A nanobody against a DKNYY family protein from Myroides

An arginine, flanked by an aspartate and a glutamate, marks this site on the target, a DKNYY family protein from Myroides. The binder was a 122-residue nanobody, numbered sequentially along its chain. All structures and binding outcomes here were predicted, with no experiment behind them.

Target: MIIDINQHKISIGSKYDIYVDREKKYFGDQKIFRLFAEIHLSSEETKQQVFMVKKKFFFIYPTYVLTDARGREAKLEMKSYWKTHYQCTYNQKVYDIYPHRGRKCSVFENGKQVAWWDKASVSWFNGDNYQITANDDADQQFLIACCLAYDNYTYKSQDKGLFNYDIGNLIFQNRSFDKTWTPKQSI

Starting nanobody: QVQLQESGGGLVQPGGSLRLSCSASGSISGFFYLGWYRQALGKQRELVANIRNSGRTVYIDSVKGRFTISRDNAKNMVYLQMNSLKPEDTAVYFCNASSLSQREPGRFEAYWGQGTQVTVSS

Predicted complex (target, then binder):
């Protein structure tokens, strides 16, 4: 499946229009507070919140907490100083996120690739856009929330310049991008 | 490169039916998406129906139960059967074919037809 996340920046924060296989399925609202930021991901059909993404600043480095509609929490953690590996445990599954050159990321569920995403690869939308390519049986709500957390994690932490990001990715890549991987489809 | 050509548009009364056809100049079996979009006067182009290479279909709510998308890979044709037409279905209808790029993962290569006018007049 293909998930398109279209970000529209507003006076304070952002709004998101989110499409799954070209159908608008979700929307997001970002709110920025003095000590934290929140993104509320909601279903277009039900208008109910399906995830909240919250940035907390009480650790040595920022931690993003993803909370689903049932109150289950997942923490997006940076596993390497060079920003070459992120990890999140959710719903008894371990998700590994490996950044690649050009703002691409591969996503693994229990060691098996389930998705990848890219920024600025889509010409159909105004503003910033992410496209997630994922297996049809992948958890789409979690992948969206995780991508939104990752974008806020890396974008905010990398405003100091290109050197820290690109040098880390050039020298200390944890996993290479698999050009041959294609999404599993369901009948 | 694939060329797409729509046909079957026209003028129809409310409650009537039309079948749109999209002829491709090459194989359509490799496209991840085949779909129909429409653009009403003064509005943005919107999805109407989409069919994946797996056969999974998506429709916008306003056409569910009235419109049916189908494909014929042997004939390189995409169809949109439009039943119970309403004045609000009046638009230019576009055929679209999209594939995942093998050179640039995550990028789509998209092809569009020229469009066919559908007019539903009371």
């Amino acid at each position: 499946m293909i998930i398109d996340i279209n970000q529209h920046k507003i006076s304070i924060g952002s709004k998101y229009d989110i499409y799954v296989d070209r159908e608008k399925k979700y929307f997001g609202d970002q709110k920025i507070f003095r000590l934290f930021a929140e993104i509320h991901l909601s279903s277009e059909e039900t208008k109910q919140q399906v995830f909240m993404v919250k940035k907390k600043f009480f650790f040595i480095y920022p931690t993003y907490v993803l909370t689903d509609a049932r109150g289950r929490e997942a923490k997006l953690e940076m596993k390497s100083y060079w920003k070459t590996h992120y990890q999140c445990t959710y719903n008894q599954k371990v998700y590994d996120i490996y950044p690649h050159r050009g703002r691409k990321c591969s996503v693994f569920e229990n060691g098996k690739q389930v998705a990848w995403w890219d920024k600025a690869s889509v010409s159909w939308f105004n503003g910033d856009n992410y496209q997630i390519t994922a297996n049809d049986d992948a958890d789409q709500q979690f992948l969206i929330a995780c991508c939104l957390a990752y974008d806020n994690y890396t974008y905010k932490s990398q405003d100091k310049g290109l050197f820290n990001y690109d040098i880390g990715n050039l020298i200390f890549q944890n996993r290479s991008f698999d050009k041959t991987w294609t999404p599993k489809q369901s009948i | 490169q694939v060329q797409l050509q729509e046909s079957g548009g026209g003028l129809v009364q409310p409650g009537g039916s039309l079948r749109l056809s999209c002829s491709a100049s090459g194989s359509i079996s490799g496209f991840f998406y085949l779909g129909w979009y429409r653009q009403a006067l003064g509005k943005q182009r919107e999805l109407v129906a989409n069919i994946r290479n797996s056969g999974r279909t998506v429709y916008i709510d306003s056409v569910k139960g009235r419109f049916t998308i189908s494909r014929d890979n042997a004939k390189n044709m995409v169809y949109l059967q439009m039943n119970s037409l309403k004045p609000e279905d009046t638009a230019v209808y576009f055929c679209n074919a999209s594939s995942l790029s093998q050179r640039e993962p995550g990028r789509f290569e998209a092809y569009w037809g020229q469009g066919t006018q559908v007019t539903v007049s009371s």

In the starting model, the nanobody's Y33 and R52 met target D21, while its Y37, N96 and S98 hydrogen-bonded to target R22. This design began as the current lead.

The first mutant, F to I at position 31 (CDR1) and S to D at 98 (CDR3), was predicted to bind less tightly than the current lead. F31 had made no lasting contact, while S98 had bonded to target R22. Aspartate might seem a natural partner for arginine, but the complex was too uncertain to show any pairing.

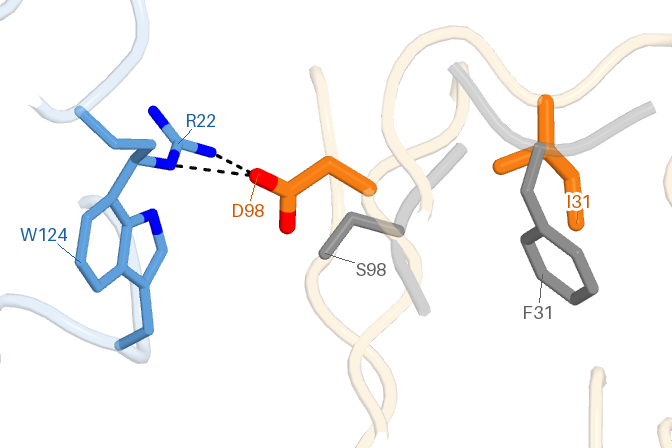
S98D and F31I near target R22 and W124, with old side chains gray, new ones orange and target residues blue. Dashes in these pictures mark polar contacts in a single prediction; the discussion ignores those that don't recur across predictions.

With N to Y at position 50 and S to E at 54 (CDR2), plus F to N at 108 (CDR3), modelled binding was weaker. No reliable pose emerged. The CDR2 residues had only grazed the target, but F108 had rested against target I2, a greasy contact that asparagine would probably replace poorly.

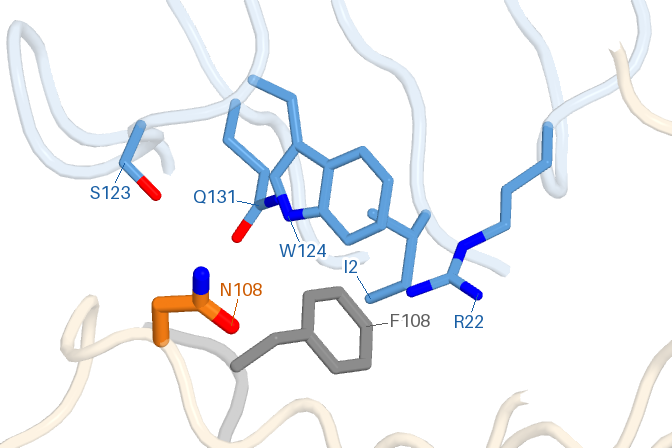
F108N laid onto the earlier pose, near target I2, R22 and Q131.

For N to I at position 96, S to H at 98 and A to I at 110, all in CDR3, the computation gave far weaker binding. Placement was uncertain. A110 had no regular partner, but the other mutations replaced residues hydrogen-bonded to target R22, perhaps leaving its charge poorly satisfied.

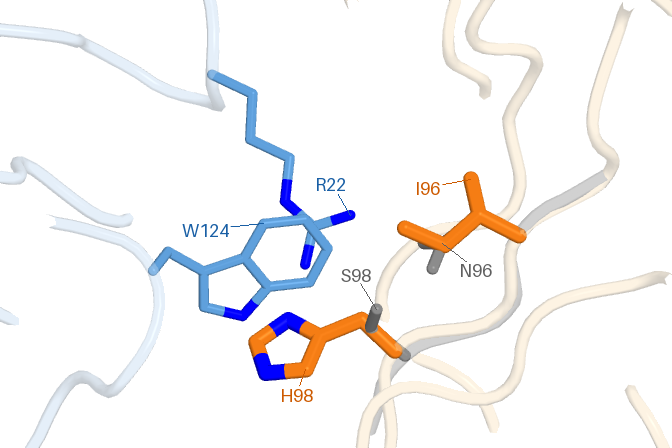
S98H and N96I laid onto the earlier pose, near target R22 and W124.

With F to Y at position 32 (CDR1) and A to Y at 110, predicted binding improved. Y32 kept the ring contacts with target I2 and Q185, reached P183 and hydrogen-bonded to the M1 backbone. Y110 lay against target R22 and bonded to D4. Elsewhere CDR3 gained hydrogen bonds, although N96 and S98 lost theirs to R22. Either tyrosine could have helped, and both entered the current lead.

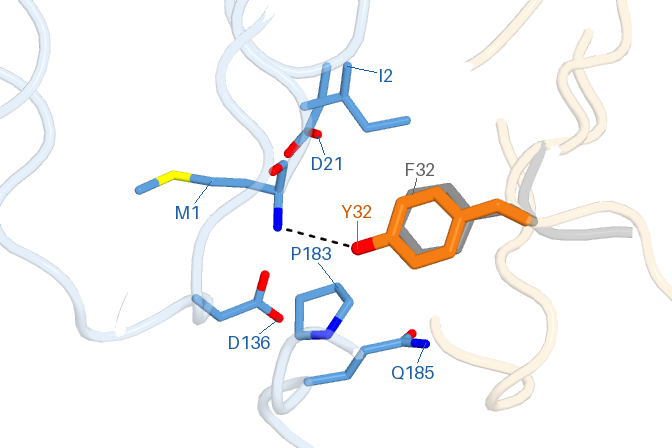
F32Y beside target M1, I2, P183 and Q185.

The mutant with Y to H at position 32 and N to L at 53 (CDR2) was expected to show much weaker binding. It could not be placed reliably. Histidine may have covered target I2 less well, and leucine could not supply N53's hydrogen bond to target Q185.

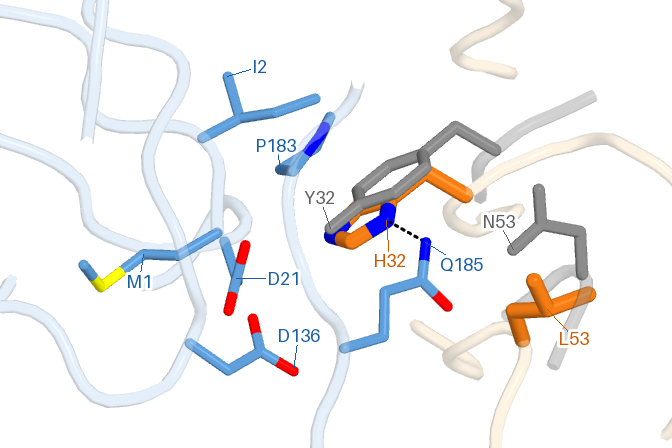
Y32H and N53L near target M1, I2 and Q185.

For S to E at position 98, R to K at 107 and E to K at 109, all in CDR3, the prediction was far better binding. The pose shifted. Where serine had skimmed target I2, E98 formed a salt bridge with R22, and the nanobody's R56 came against target D136. Neither lysine held a contact, R107's links to target D118, N129 and Q131 vanished, and Y110 lost its bond to D4. The new bridge plausibly outweighed those losses. The earlier aspartate may have been too short, though its accompanying mutation and background differed. This mutant became the current lead.

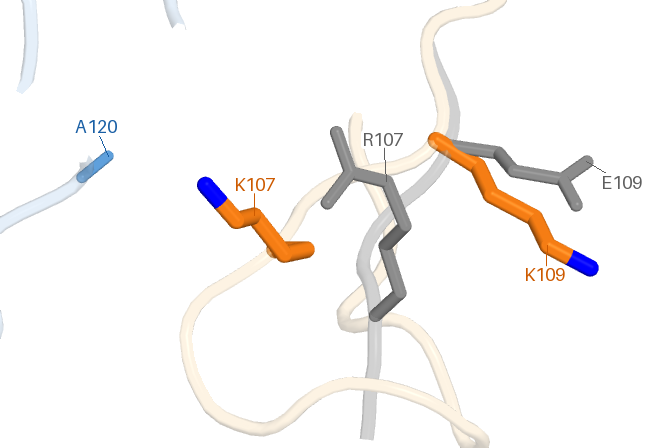
R107K and E109K near target A120, with the old binder laid onto the new pose.

Combining Y to V at position 33 (CDR1), E to A at 98 and F to E at 108 was predicted to loosen binding greatly. No dependable complex resulted. The mutations removed the tyrosine spanning target D21 and R22, the salt bridge to R22 and the ring against I2, so the cost could not be apportioned.

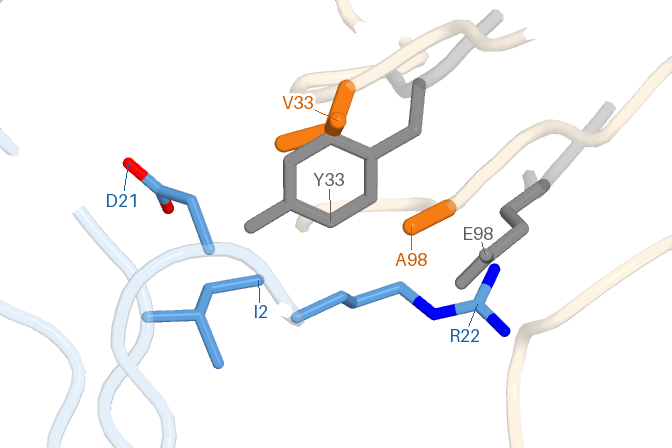
Y33V and E98A near target I2, D21 and R22.

With Y to I at position 33, N to Q at 50 and G to A at 106 (CDR3), modelled binding was much weaker. The pose was unresolved. Besides losing the ring, this mutant may have disturbed hydrogen bonds from N50 to the target's D21 backbone and from the G106 backbone to target Q131.

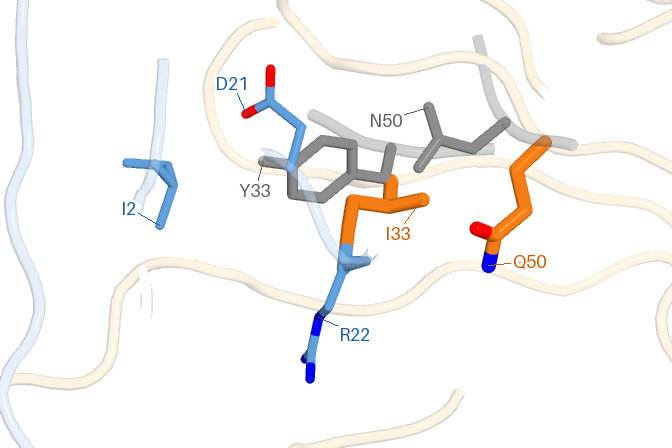
Y33I and N50Q near target I2, D21 and R22.

For Y to W at position 33 and N to T at 53, computed binding was essentially unaltered, and the current lead stayed. Tryptophan lost the hydrogen bond to target D21 but still covered D21 and R22, while the nanobody's Y32 picked up a bond to D21. T53, like the asparagine, only brushed target Q185. An aromatic face at 33 seemed to matter more than the hydroxyl.

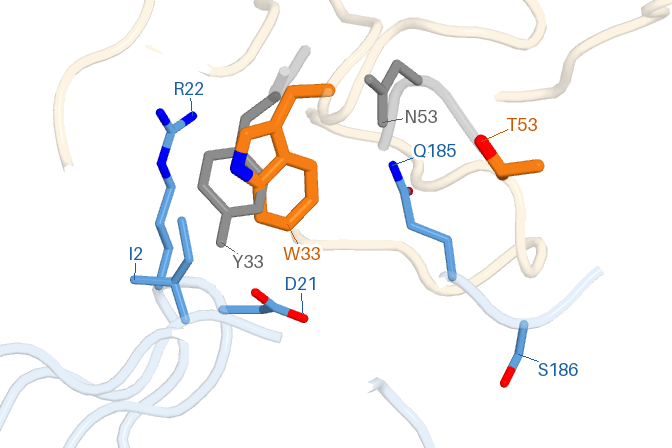
W33 and T53, from Y33W and N53T, near target D21, R22 and Q185.

With Y to R at position 33 and R to L at 52 (CDR2), predicted binding suffered badly. In a shifted pose, R33 paired with target D21 but brought positive charge close to R22. L52 merely touched D21, giving up arginine's salt bridges to D21 and D136 and its bond to Q185. Repulsion and lost pairing probably both contributed.

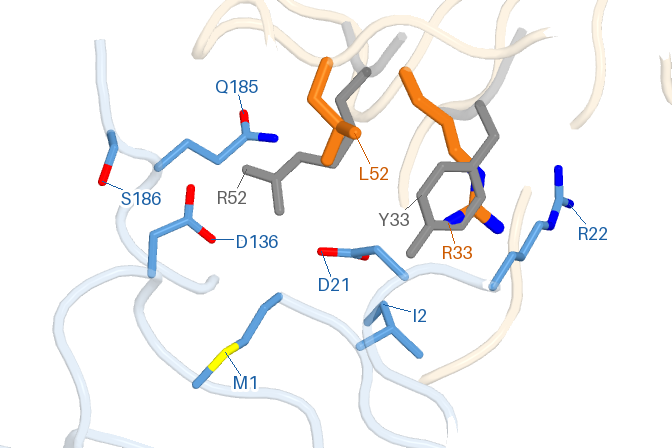
Y33R and R52L near target D21, R22, D136 and Q185.

The mutant with Y to H at position 59 (CDR2), Q to K at 102 (CDR3) and Y to F at 110 was expected to bind more strongly. Before and after, 59 only grazed target E23, 110 only grazed R22, and 102 had no stable partner. The contacts did not explain the gain, but all three mutations joined the current lead.

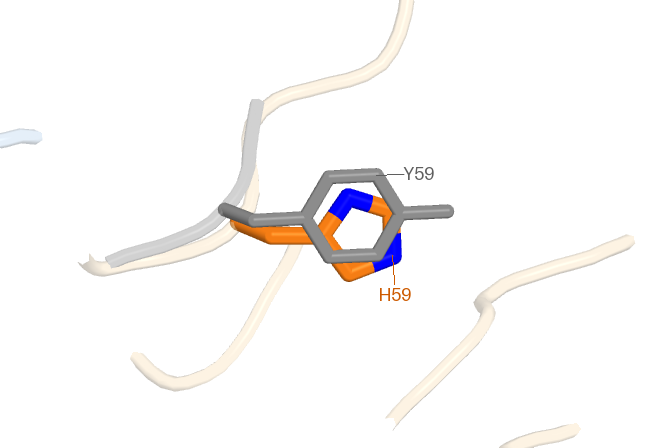
Y59H, with no target residue near enough to draw.

For Y to I at position 33, with N to Y at 53 and V to N at 58 (CDR2), the prediction was far worse binding. The model found no convincing arrangement. Position 33 again lacked its ring, while N53's bond to target Q185 and V58's contact with E23 were also at stake.

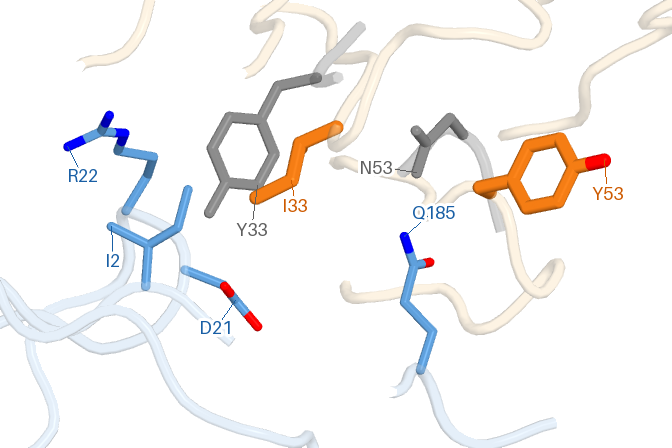
Y33I and N53Y near target D21, R22 and Q185.

The mutant carrying R to L at position 52, G to F at 106 and F to W at 108 was predicted to bind far less tightly. The pose moved. F106 traded glycine's backbone bond to target Q131 for contacts with K104, W116 and F177, and W108 kept I2 while bonding to Q131. That extra aromatic surface apparently could not compensate for L52's missing salt bridges.

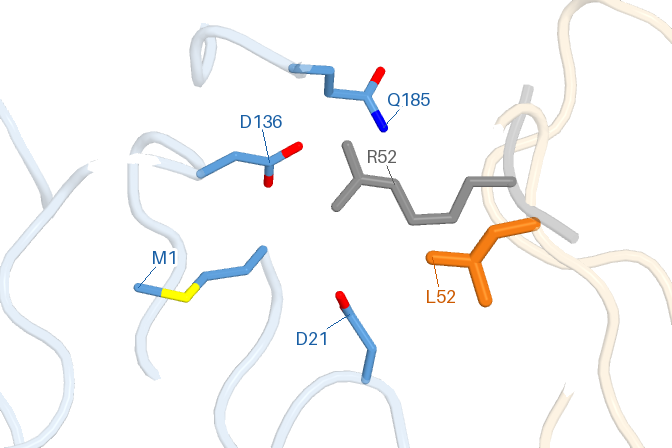
R52L near target D21, D136 and Q185.

With Y to F at position 32, V to I at 58 and F to Y at 110, modelled binding was about as strong as in the current lead, which was retained. F32 still met target I2, I58 added D21 to its E23 contact, and 110 remained peripheral. The nanobody's S54 lost a bond to target Q185. Neither tyrosine hydroxyl appeared decisive in this background.

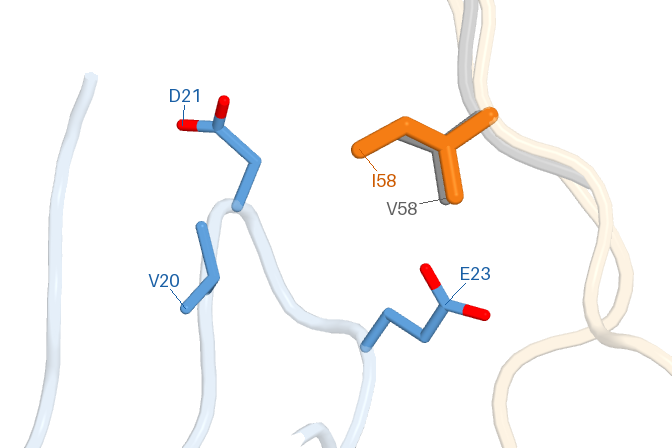
V58I near target V20, D21 and E23.

For R to L at position 52, E to L at 98 and F to T at 108, the computation gave much weaker binding. No trustworthy pose remained. Leucines could not pair with target D21, D136 or R22, and threonine presumably offered I2 less surface.

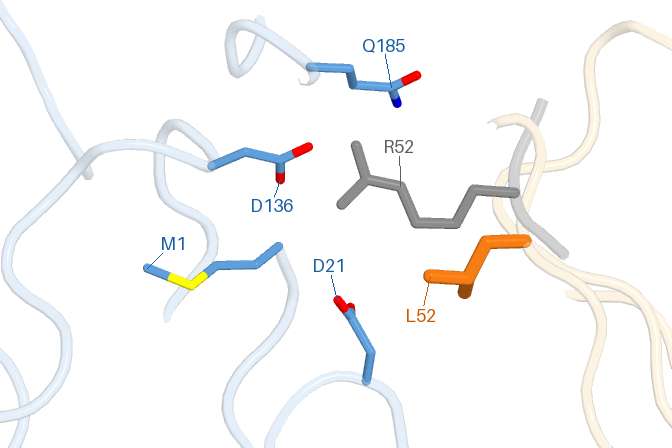
R52L beside target M1, D21, D136 and Q185.

With Y to S at position 32, R to G at 52 and R to F at 56 (CDR2), predicted binding fell sharply. Docking was uncertain. Both arginines had formed salt bridges with target D136, and R56 had also bonded to S186. Their removal likely left that acid unpartnered, while serine took the ring away from target I2.

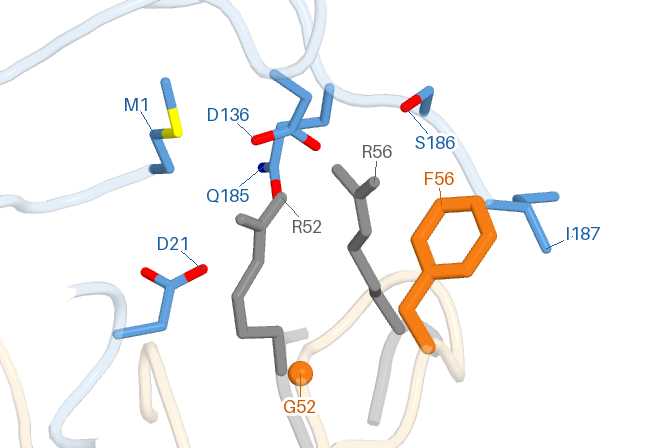
R56F and R52G laid onto the earlier pose, near target D21, D136 and S186.

The mutant with Y to R at position 33, R to G at 56 and G to K at 106 was expected to show far weaker binding. Its placement was unreliable. R33 may again have faced target R22's like charge, while G56 could not bridge to D136 and K106 might have strained the backbone that had met Q131.

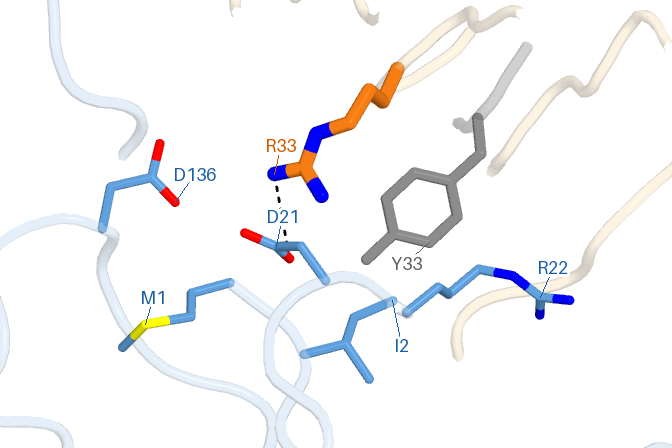
Y33R near target I2, D21 and R22.

The best design overall was the lead carrying Y32, H59, E98, K102, K107, K109 and F110. It had a confidently modelled interface and was predicted to bind far better than the start.

Final nanobody: QVQLQESGGGLVQPGGSLRLSCSASGSISGFYYLGWYRQALGKQRELVANIRNSGRTVHIDSVKGRFTISRDNAKNMVYLQMNSLKPEDTAVYFCNAESLSKREPGKFKFYWGQGTQVTVSS

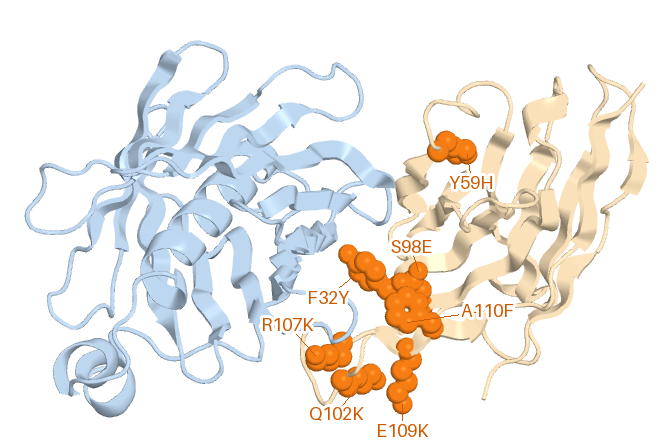
The final complex, with the target pale blue, the binder pale orange and side chains differing from the start as orange spheres.

The predictions favor a binder that matches this target's charges individually: arginine at 52 for target D21 and D136, arginine at 56 for D136, and glutamate at 98 for R22. They favor tyrosine or tryptophan at 33 across target D21 and R22, and aromatic rings at 32 and 108 against I2. Small polar residues at 50, 53 and 54 suited the target's D21 backbone and Q185, valine or isoleucine at 58 suited E23, and glycine at 106 suited Q131. They argue against removing the CDR2 arginines, putting aliphatic or positive side chains at 33, or replacing the rings beside I2 with small or polar residues. Because mutations always came in groups, each single-position preference remains an inference.